# Designing a nanobody against UPF0102 protein SPICUR_07695

The target is UPF0102 protein SPICUR_07695, from Gammaproteobacteria.

Target sequence: MNETPRARGAAAEDHALHYLQREGLRLKTRNFRIRRGEIDLIMEDNGEIVFVEVRARQSSRFGDGIDSITVAKRRRLIAAARAWLQRQRDEPMTRFDVIAVEPNTHQVEWIRDAFHADD

Starting nanobody, numbered sequentially along the chain: QVQLVQSGGGLVQAGGSLRLSCAASVRISSIFYMGWYRQAPGKQRELVADISRHDFTIYADSGKGRFTISRDNAKNTVYLQMNRLKPEDTAVYYCHAPLDYDLDNGAWGQGTQVTVSS

The two are predicted to dock like this:
Amino acid sequence: MNETPRARGAAAEDHALHYLQREGLRLKTRNFRIRRGEIDLIMEDNGEIVFVEVRARQSSRFGDGIDSITVAKRRRLIAAARAWLQRQRDEPMTRFDVIAVEPNTHQVEWIRDAFHADD
Amino acid sequence: QVQLVQSGGGLVQAGGSLRLSCAASVRISSIFYMGWYRQAPGKQRELVADISRHDFTIYADSGKGRFTISRDNAKNTVYLQMNRLKPEDTAVYYCHAPLDYDLDNGAWGQGTQVTVSS
């Protein structure tokens, strides 16, 4: 199977969303974009808003998940998160998570609190 | 609205096989995922297997290794192949397609009785 990078990204995103829903999280928004940033999934976990970055990578390298998110990528995520929060009526607790999906085995690694906006 | 029509099921001896079918009224290639659930008398409805529009699968432990979920986009149908059936697999089986990405909303099939005699 030789899917394009975009098709593999979409498949991984669908799988991550499904996985998180099975874990009890609720979808708020997917593929939220502004000019300078984007967030793959925005979820709710018992009242906490979870901004999720989805990666389609080998599971054996998930230990590098936090370190592999560049400063530029973190800034883009934070910018989009702030824009999304400005549209909300409340001030919820928030966090940033990373989901890595192995496309051949469908294995998921879920890294909770992968980074903070002040980092 | 998505309508799901199930077929298959019935009575089978332990060790036997059945294939359940679930035909959708819309293109299944556009449906986020479809799945099979089951409910035995006095029990909660539980997941059996899910398949995404990209063929990613999730299997519950109870049928892992014995059950296979698949889909046929040309027929707008999702299948559950159940092999080496056990009396514990006796239940009403339901197919499900969420509305958009809302797991708590969506279409359910009418239900199909599967009875496995020992």
């Amino acid at each position: 199977m030789n899917e394009t990078p975009r098709a593999r990204g979409a498949a991984a995103e669908d799988h991550a969303l499904h996985y998180l829903q099975r874990e009890g999280l609720r979808l708020k928004t997917r593929n939220f974009r502004i000019r300078r940033g984007e967030i793959d999934l925005i979820m709710e976990d018992n009242g906490e808003i979870v901004f999720v970055e989805v990666r389609a990578r080998q599971s054996s390298r998930f230990g590098d998940g936090i370190d592999s998110i560049t400063v530029a990528k973190r800034r883009r995520l934070i910018a989009a998160a702030r824009a999304w929060l400005q549209r909300q009526r409340d001030e919820p607790m928030t966090r940033f998570d990373v989901i890595a999906v192995e496309p051949n085995t469908h294995q998921v690694e879920w890294i909770r609190d992968a980074f903070h906006a002040d980092d | 609205q998505v309508q799901l029509v199930q077929s298959g099921g019935g009575l089978v001896q332990a060790g036997g096989s059945l294939r359940l079918s679930c035909a959708a009224s819309v293109r299944i290639s556009s449906i986020f995922y479809m799945g099979w659930y089951r409910q035995a008398p006095g029990k909660q409805r539980e997941l059996v297997a899910d398949i995404s529009r990209h063929d990613f699968t999730i299997y519950a432990d109870s049928g892992k290794g014995r059950f296979t979920i698949s889909r046929d986009n040309a027929k707008n149908t999702v299948y559950l192949q159940m092999n080496r059936l056990k009396p514990e697999d006796t239940a009403v089986y339901y197919c499900h397609a969420p509305l958009d990405y809302d797991l708590d909303n969506g279409a359910w099939g009418q239900g199909t009785q599967v009875t496995v005699s020992s």

All structures and outcomes here are computational predictions, not measurements.

## Round 1

What's the predicted binding outcome of the binder mutations I58L and P98Q?

Result: A large improvement, and this variant becomes the parent, the design that further mutations build on. The starting nanobody has no reliable placement on the target. Now Leu58 in CDR2 rests against target Arg22, and Gln98 in CDR3 hydrogen-bonds to target Gln21. Replacing proline may also free the loop, but neither mutation is tested alone.

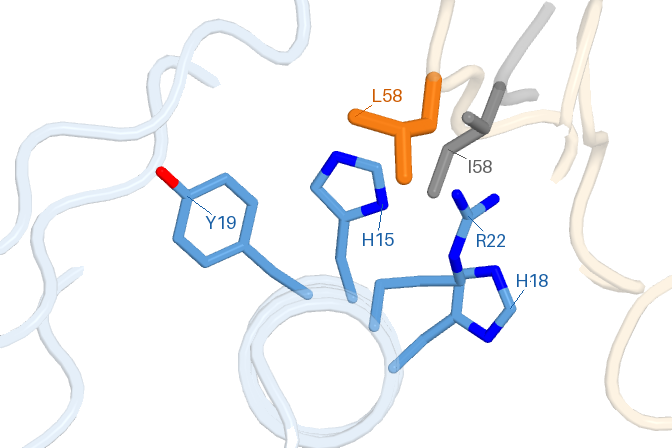
I58L near target His15, His18, Tyr19 and Arg22, with the old side chain gray, the new one orange and target residues blue. Throughout, dashed lines are the polar contacts of just the one model drawn; the description keeps to bonds found in a majority of the models.

## Round 2

What do R53Y and Y101D do to the binder's predicted affinity?

Result: They lower it, so the parent stays. In CDR2, Tyr53 replaces a salt bridge to target Asp14 with a hydrogen bond and packing. In CDR3, Asp101 gains a salt bridge to target Arg30 but loses tyrosine's hydrogen bond to Asp14. Poorer pairing with that acidic residue may outweigh the gains.

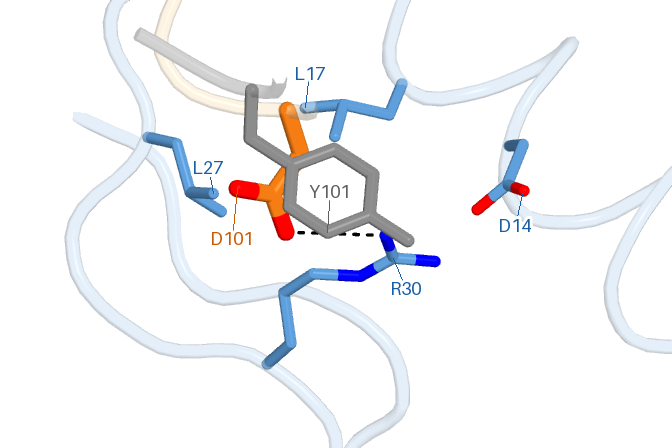
Y101D beside target Asp14, Leu17, Leu27 and Arg30.

## Round 3

Hypothetically, would Y33M, D50Y and T57P make binding worse or better?

Result: Far worse, by prediction. Met33 in CDR1 loses tyrosine's hydrogen bond to target His15. In CDR2, Tyr50 touches target His18 without aspartate's hydrogen bond, and Pro57 keeps only the backbone bond to target His106. These histidines may be left short of polar partners.

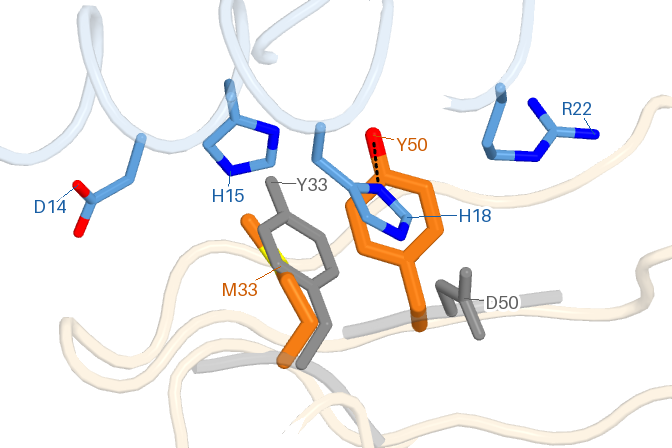
Y33M and D50Y with target Asp14, His15, His18 and Arg22.

## Round 4

Assuming the L58F, Q98Y and Y101R variant were built, would it beat the parent at binding?

Result: Probably not; it is predicted to fall far short. In the parent, Leu58 touches target Arg22, Gln98 bonds to target Gln21, and Tyr101 lies against target Leu17 and Arg30. The variant cannot be placed reliably, so its contacts offer no explanation.

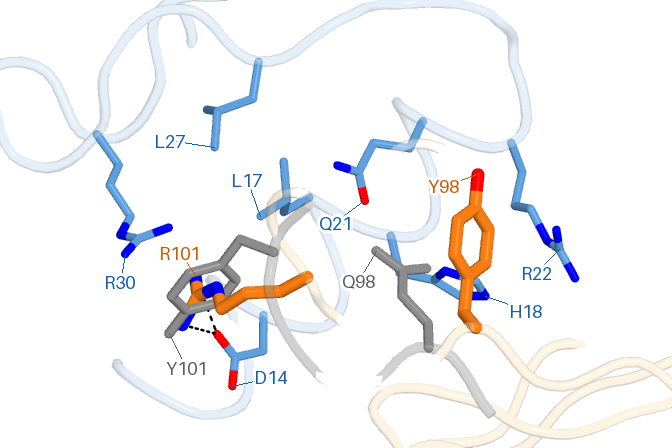
Y101R and Q98Y with target Leu17, Gln21, Arg22 and Arg30.

## Round 5

What's the computed binding outcome of T57F, Y101F and L103V?

Result: No meaningful shift, and the parent is kept. Phe57 trades a side-chain hydrogen bond for packing against target Thr105 and His106. Phe101 loses the hydroxyl's bonds to target Asp14 and Arg30 but still covers Leu17 and Arg30. Val103 in CDR3 touches target Gln21, as leucine does. The ring at binder position 101 may matter more than its hydroxyl.

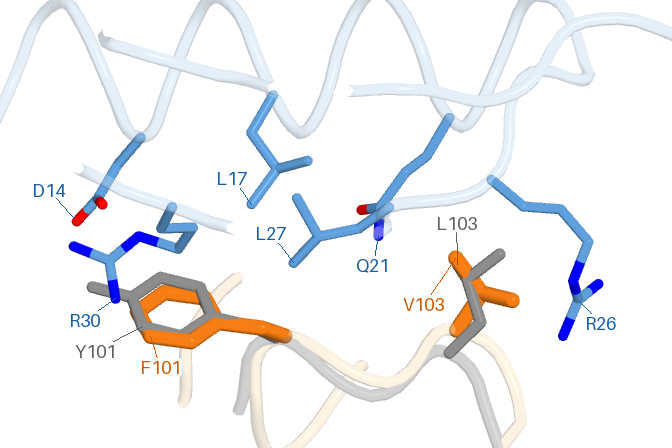
Y101F and L103V near target Asp14, Leu17, Gln21 and Arg30.

## Round 6

What do F32M, D55Q and F56L do to modelled affinity?

Result: They lower it sharply, and no dependable binding mode emerges. The parent's Phe32 in CDR1 lies across target Asp14, Leu17 and His18, while Phe56 in CDR2 nestles among target Ala11, His15, Val101, Pro103 and His106. Binder Asp55 only grazes that last histidine, so losing the rings is the likelier cause.

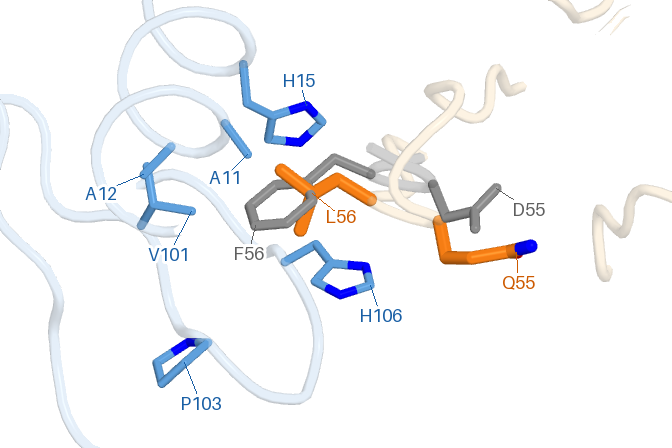
F56L and D55Q near target Ala11, His15, Val101, Pro103 and His106.

## Round 7

Would D50E and Y101W be expected to make binding worse or better?

Result: Worse. Glu50 keeps the bond to target His18 and adds a salt bridge to target Arg22. Trp101 reaches target Leu27 but gives up hydrogen bonds to target Asp14 and Arg30, and binder Gln98 loses its bond to target Gln21. The larger ring may unsettle CDR3.

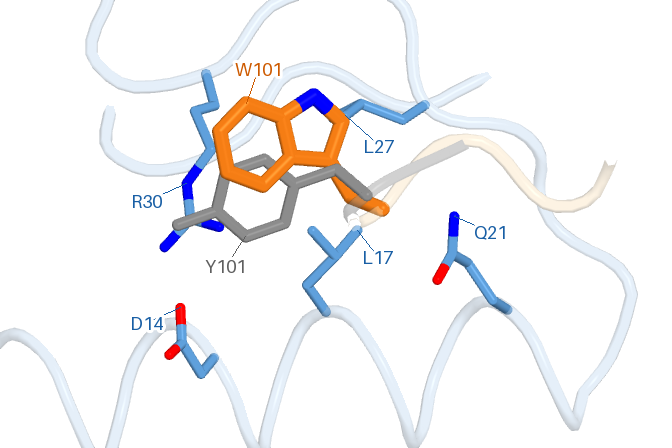
Y101W among target Asp14, Leu17, Gln21, Leu27 and Arg30.

## Round 8

If built, would the H54W, F56Y and L103I variant bind better than the parent?

Result: Most likely, yes; it is predicted to improve and becomes the parent. In CDR2, His54 touches target Ala11 and hydrogen-bonds to Asp14. Trp54 keeps both contacts and spreads over target Ala7 and Ala10, whose small side chains plausibly leave room for a broad ring. Tyr56 retains phenylalanine's packing and adds a bond to target Glu3, while Ile103 stays against target Gln21. Elsewhere, binder Tyr37 bonds to target Arg22, and binder Asp104 pairs with target Arg26. No single mutation can take the credit.

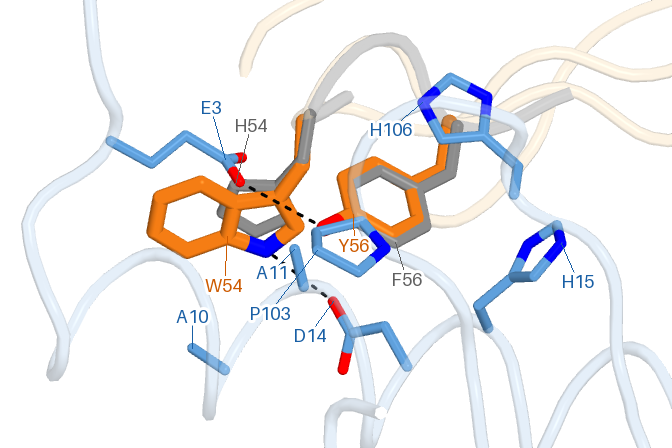
F56Y and H54W with target Glu3, Ala10, Ala11, Asp14 and His15.

## Round 9

What's the predicted binding outcome of W54R, Y101D and D104E?

Result: A reduction. Of tryptophan's contacts, Arg54 keeps only target Ala11. Asp101 forms a salt bridge with target Arg30 but leaves target Leu17, and Glu104 in CDR3 loses the bridge to target Arg26. Charged side chains seem poor substitutes for the rings.

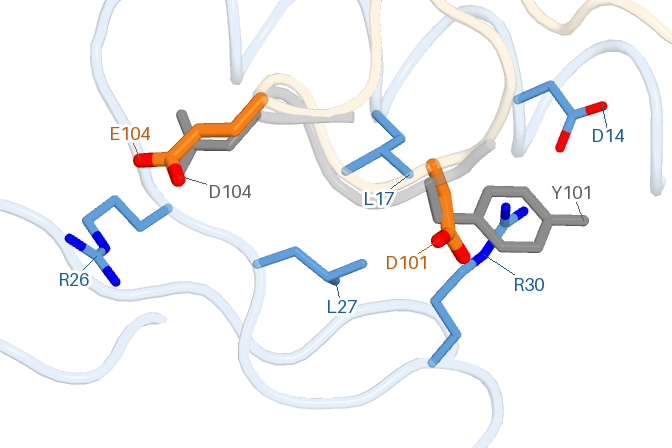
Y101D and D104E near target Leu17, Arg26, Leu27 and Arg30.

## Round 10

What do F32G, D50G and T57V do to computed affinity?

Result: They lower it greatly, leaving the binder's placement uncertain. The glycines remove the side chains that meet target Asp14, Leu17, His18 and Arg22, and Val57 lacks the hydroxyl that bonds to target His106. Lost contacts and added flexibility could both contribute.

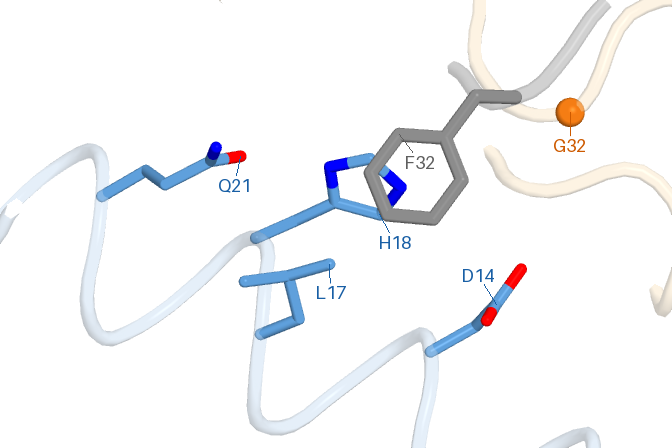
F32G opposite target Asp14, Leu17, His18 and Gln21.

## Round 11

Hypothetically, would D50E and Y101R weaken binding or strengthen it?

Result: Weaken it, by prediction. Glu50 holds target His18 but loses the salt bridge that Asp50 makes to target Arg22 in this parent. Arg101 pairs with target Asp14, yet sits close to target Arg30, where repulsion may replace tyrosine's hydrogen bond.

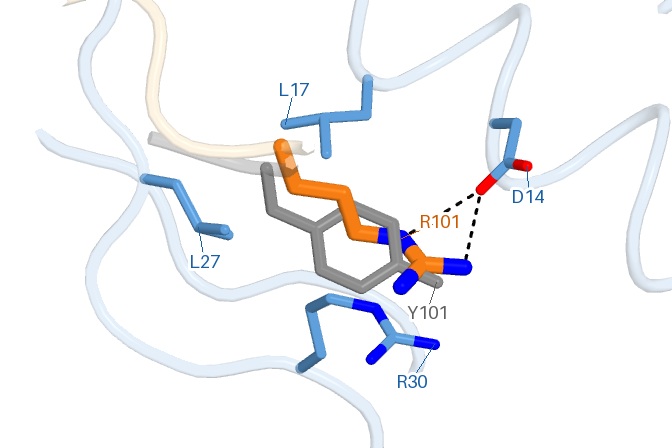
Y101R beside target Asp14, Leu17, Leu27 and Arg30.

## Round 12

Assuming the Y33W, R53K and Y101G variant were built, would it outdo the parent?

Result: Probably not; predicted binding is far weaker, with no trustworthy arrangement of the complex. Gly101 has no ring to lay against target Leu17 and Arg30. Trp33 and Lys53 alter the partners of target His15 and Asp14, respectively, so the cause cannot be isolated.

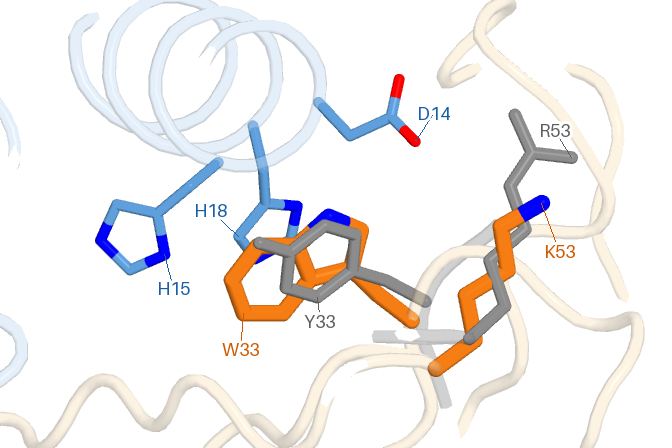
Y33W and R53K near target Asp14, His15 and His18.

## Round 13

What's the modelled binding outcome of F32Y, Y33A and I103Y?

Result: A large reduction. Tyr32 bonds to the backbone of target Asp14 but leaves Leu17. Ala33 loses the bond to target His15, and Tyr103 shifts from target Gln21 to Arg22. Binder Arg53 also loses its salt bridge to target Asp14, perhaps disturbed by the new hydroxyl nearby.

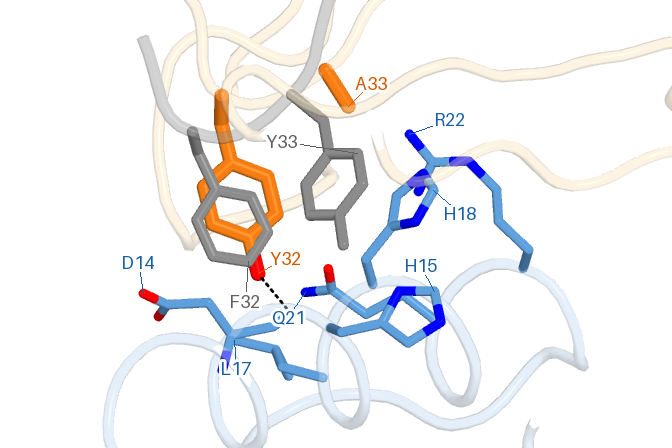
F32Y and Y33A with target Asp14, His15, Leu17 and His18.

## Round 14

What do F32Y, D55Q and T57N do to expected affinity?

Result: They lower it steeply. Gln55 still only brushes target His106, and Asn57 preserves threonine's hydrogen bonds to it. Tyr32 again bonds to the backbone of target Asp14, now losing contact with both Leu17 and His18. This suggests that the patch suits a plain phenyl ring.

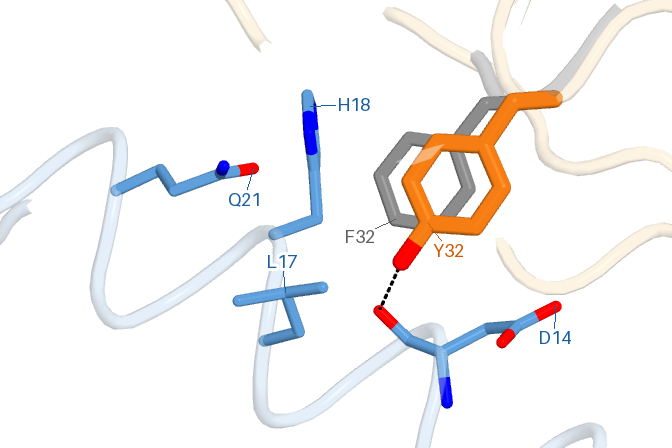
F32Y beside target Asp14, Leu17, His18 and Gln21.

## Round 15

Would S52N and Y101R make predicted binding worse or better?

Result: Far worse. Ser52 in CDR2 has no consistent contact, and Asn52 only skims target Ala11, Asp14 and His15. Arg101 again pairs with target Asp14 while approaching the like-charged Arg30. Binder Tyr33 stops packing against target His15, and binder Tyr37 loses its bond to target Arg22, which may add to the cost.

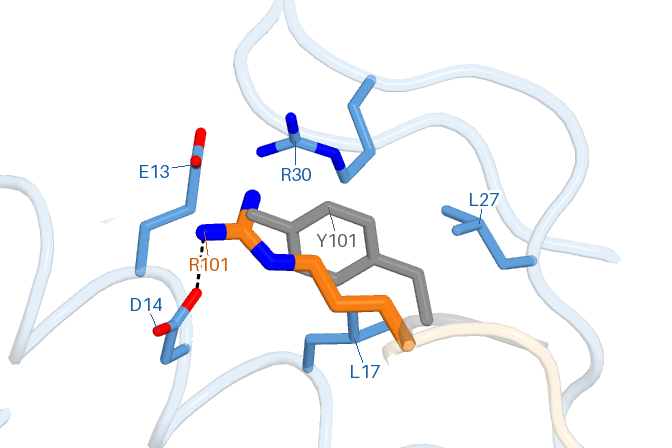
Y101R with target Glu13, Asp14, Leu17, Leu27 and Arg30.

## Round 16

If built, would the D50E and S52N variant beat the parent at binding?

Result: Probably not; it is expected to fall short. Glu50 keeps target His18 but loses the salt bridge to Arg22, and Asn52 adds only glancing contacts. Binder Tyr37 and Tyr56 lose target Arg22 and Pro103, respectively. The longer side chains may fit poorly among their neighbours.

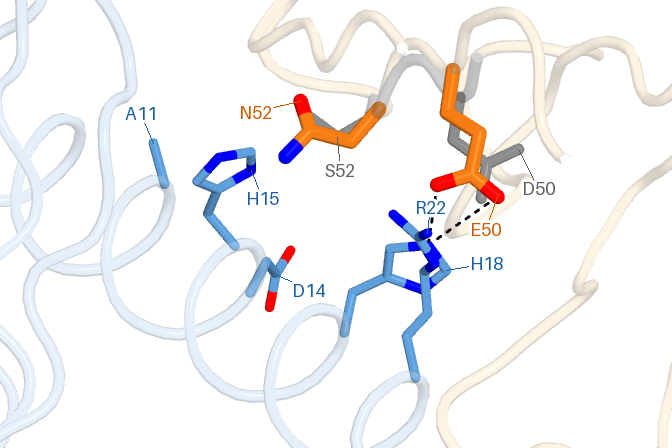
D50E and S52N near target Asp14, His15, His18 and Arg22.

## Round 17

What's the predicted binding outcome of Y33A, D50E and S52N?

Result: An improvement, and this variant becomes the parent. Ala33 gives up target His15 but still touches His18. Glu50 holds both target His18 and Arg22, Asn52 makes only light contact, and binder Leu58 gains packing against target His15.

Only Y33A separates this variant from the previous one, so it turns a loss into a gain in this setting. Removing the ring plausibly makes room for the longer Glu50 and Asn52. With different companions in round 13, the same mutation is part of a large loss.

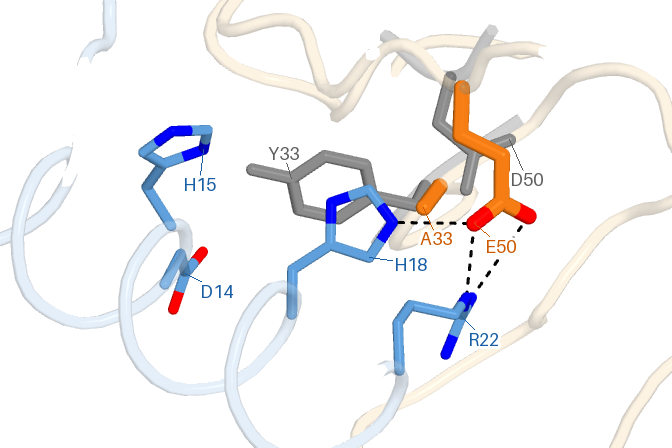
D50E and Y33A beside target Asp14, His15, His18 and Arg22.

## Round 18

What do Y56M and L58G do to modelled affinity?

Result: They lower it greatly, and the binder finds no convincing position. The parent's Tyr56 fits between target Ala11 and His15 on one side and Val101, Pro103 and His106 on the other. Its Leu58 covers target His15, His18 and Tyr19. Flexible methionine and tiny glycine probably cannot replace that packing.

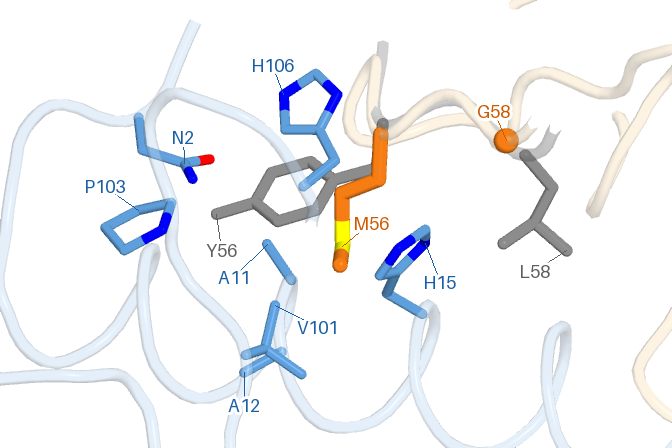
Y56M and L58G, laid onto the parent's pose, near target Ala11, His15, Val101, Pro103 and His106.

## Round 19

Hypothetically, would F32Y, N52S and Y56I make binding worse or better?

Result: Far worse, by prediction, with no reliable placement. Ser52 replaces a residue that hardly meets the target, so the likelier causes are the hydroxyl added near target Asp14 and the ring removed beside target His15 and Pro103.

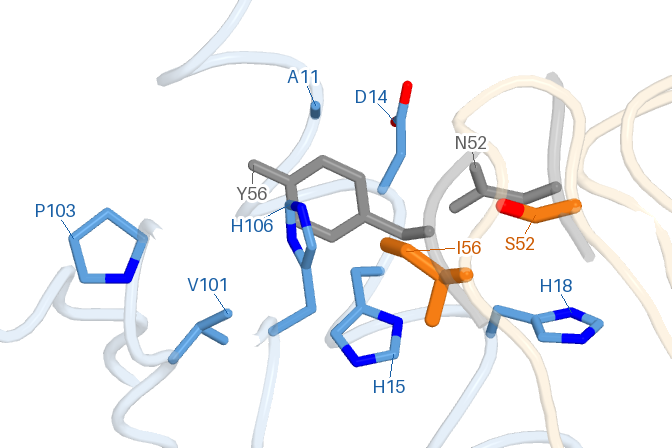
Y56I and N52S with target Ala11, Asp14, His15, Pro103 and His106.

## The final design

The best design overall comes from round 17. It carries Y33A, D50E, S52N, H54W, F56Y, I58L, P98Q and L103I, has a confidently modelled interface, and is predicted to bind far better than the start.

Final sequence: QVQLVQSGGGLVQAGGSLRLSCAASVRISSIFAMGWYRQAPGKQRELVAEINRWDYTLYADSGKGRFTISRDNAKNTVYLQMNRLKPEDTAVYYCHAQLDYDIDNGAWGQGTQVTVSS

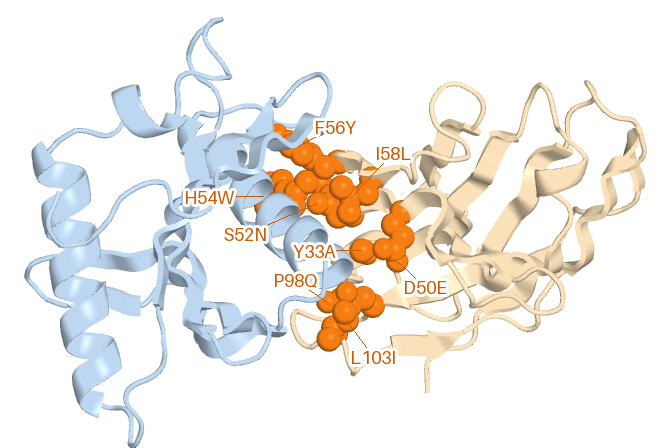
The final complex, with the target pale blue, the binder pale orange and side chains that differ from the start as orange spheres.

## What this target wants from a binder

The predictions favor aromatic and hydrophobic side chains along the target's helical face from Ala7 to Arg22. On the binder, that means Phe32 over target Leu17 and His18, Trp54 over the alanines, a ring at position 56 between target His15 and Pro103, and Leu58 beside target Tyr19. Binder position 101 suits tyrosine, with phenylalanine apparently tolerated.

They also favor complementary polar partners. Binder Arg53, Glu50 and Asp104 form salt bridges with target Asp14, Arg22 and Arg26, respectively. Binder Tyr37, Thr57 and Gln98 supply hydrogen bonds to target Arg22, His106 and Gln21. The binder's Glu50 and Asn52 are favored only alongside the small Ala33, so these positions are best changed together.

Because the mutations come in groups, the warnings are inferences. The predictions argue against replacing binder Phe32, even with tyrosine, against removing the ring at 56, against a charge of either sign at 101, and against glycine wherever a side chain carries the interface.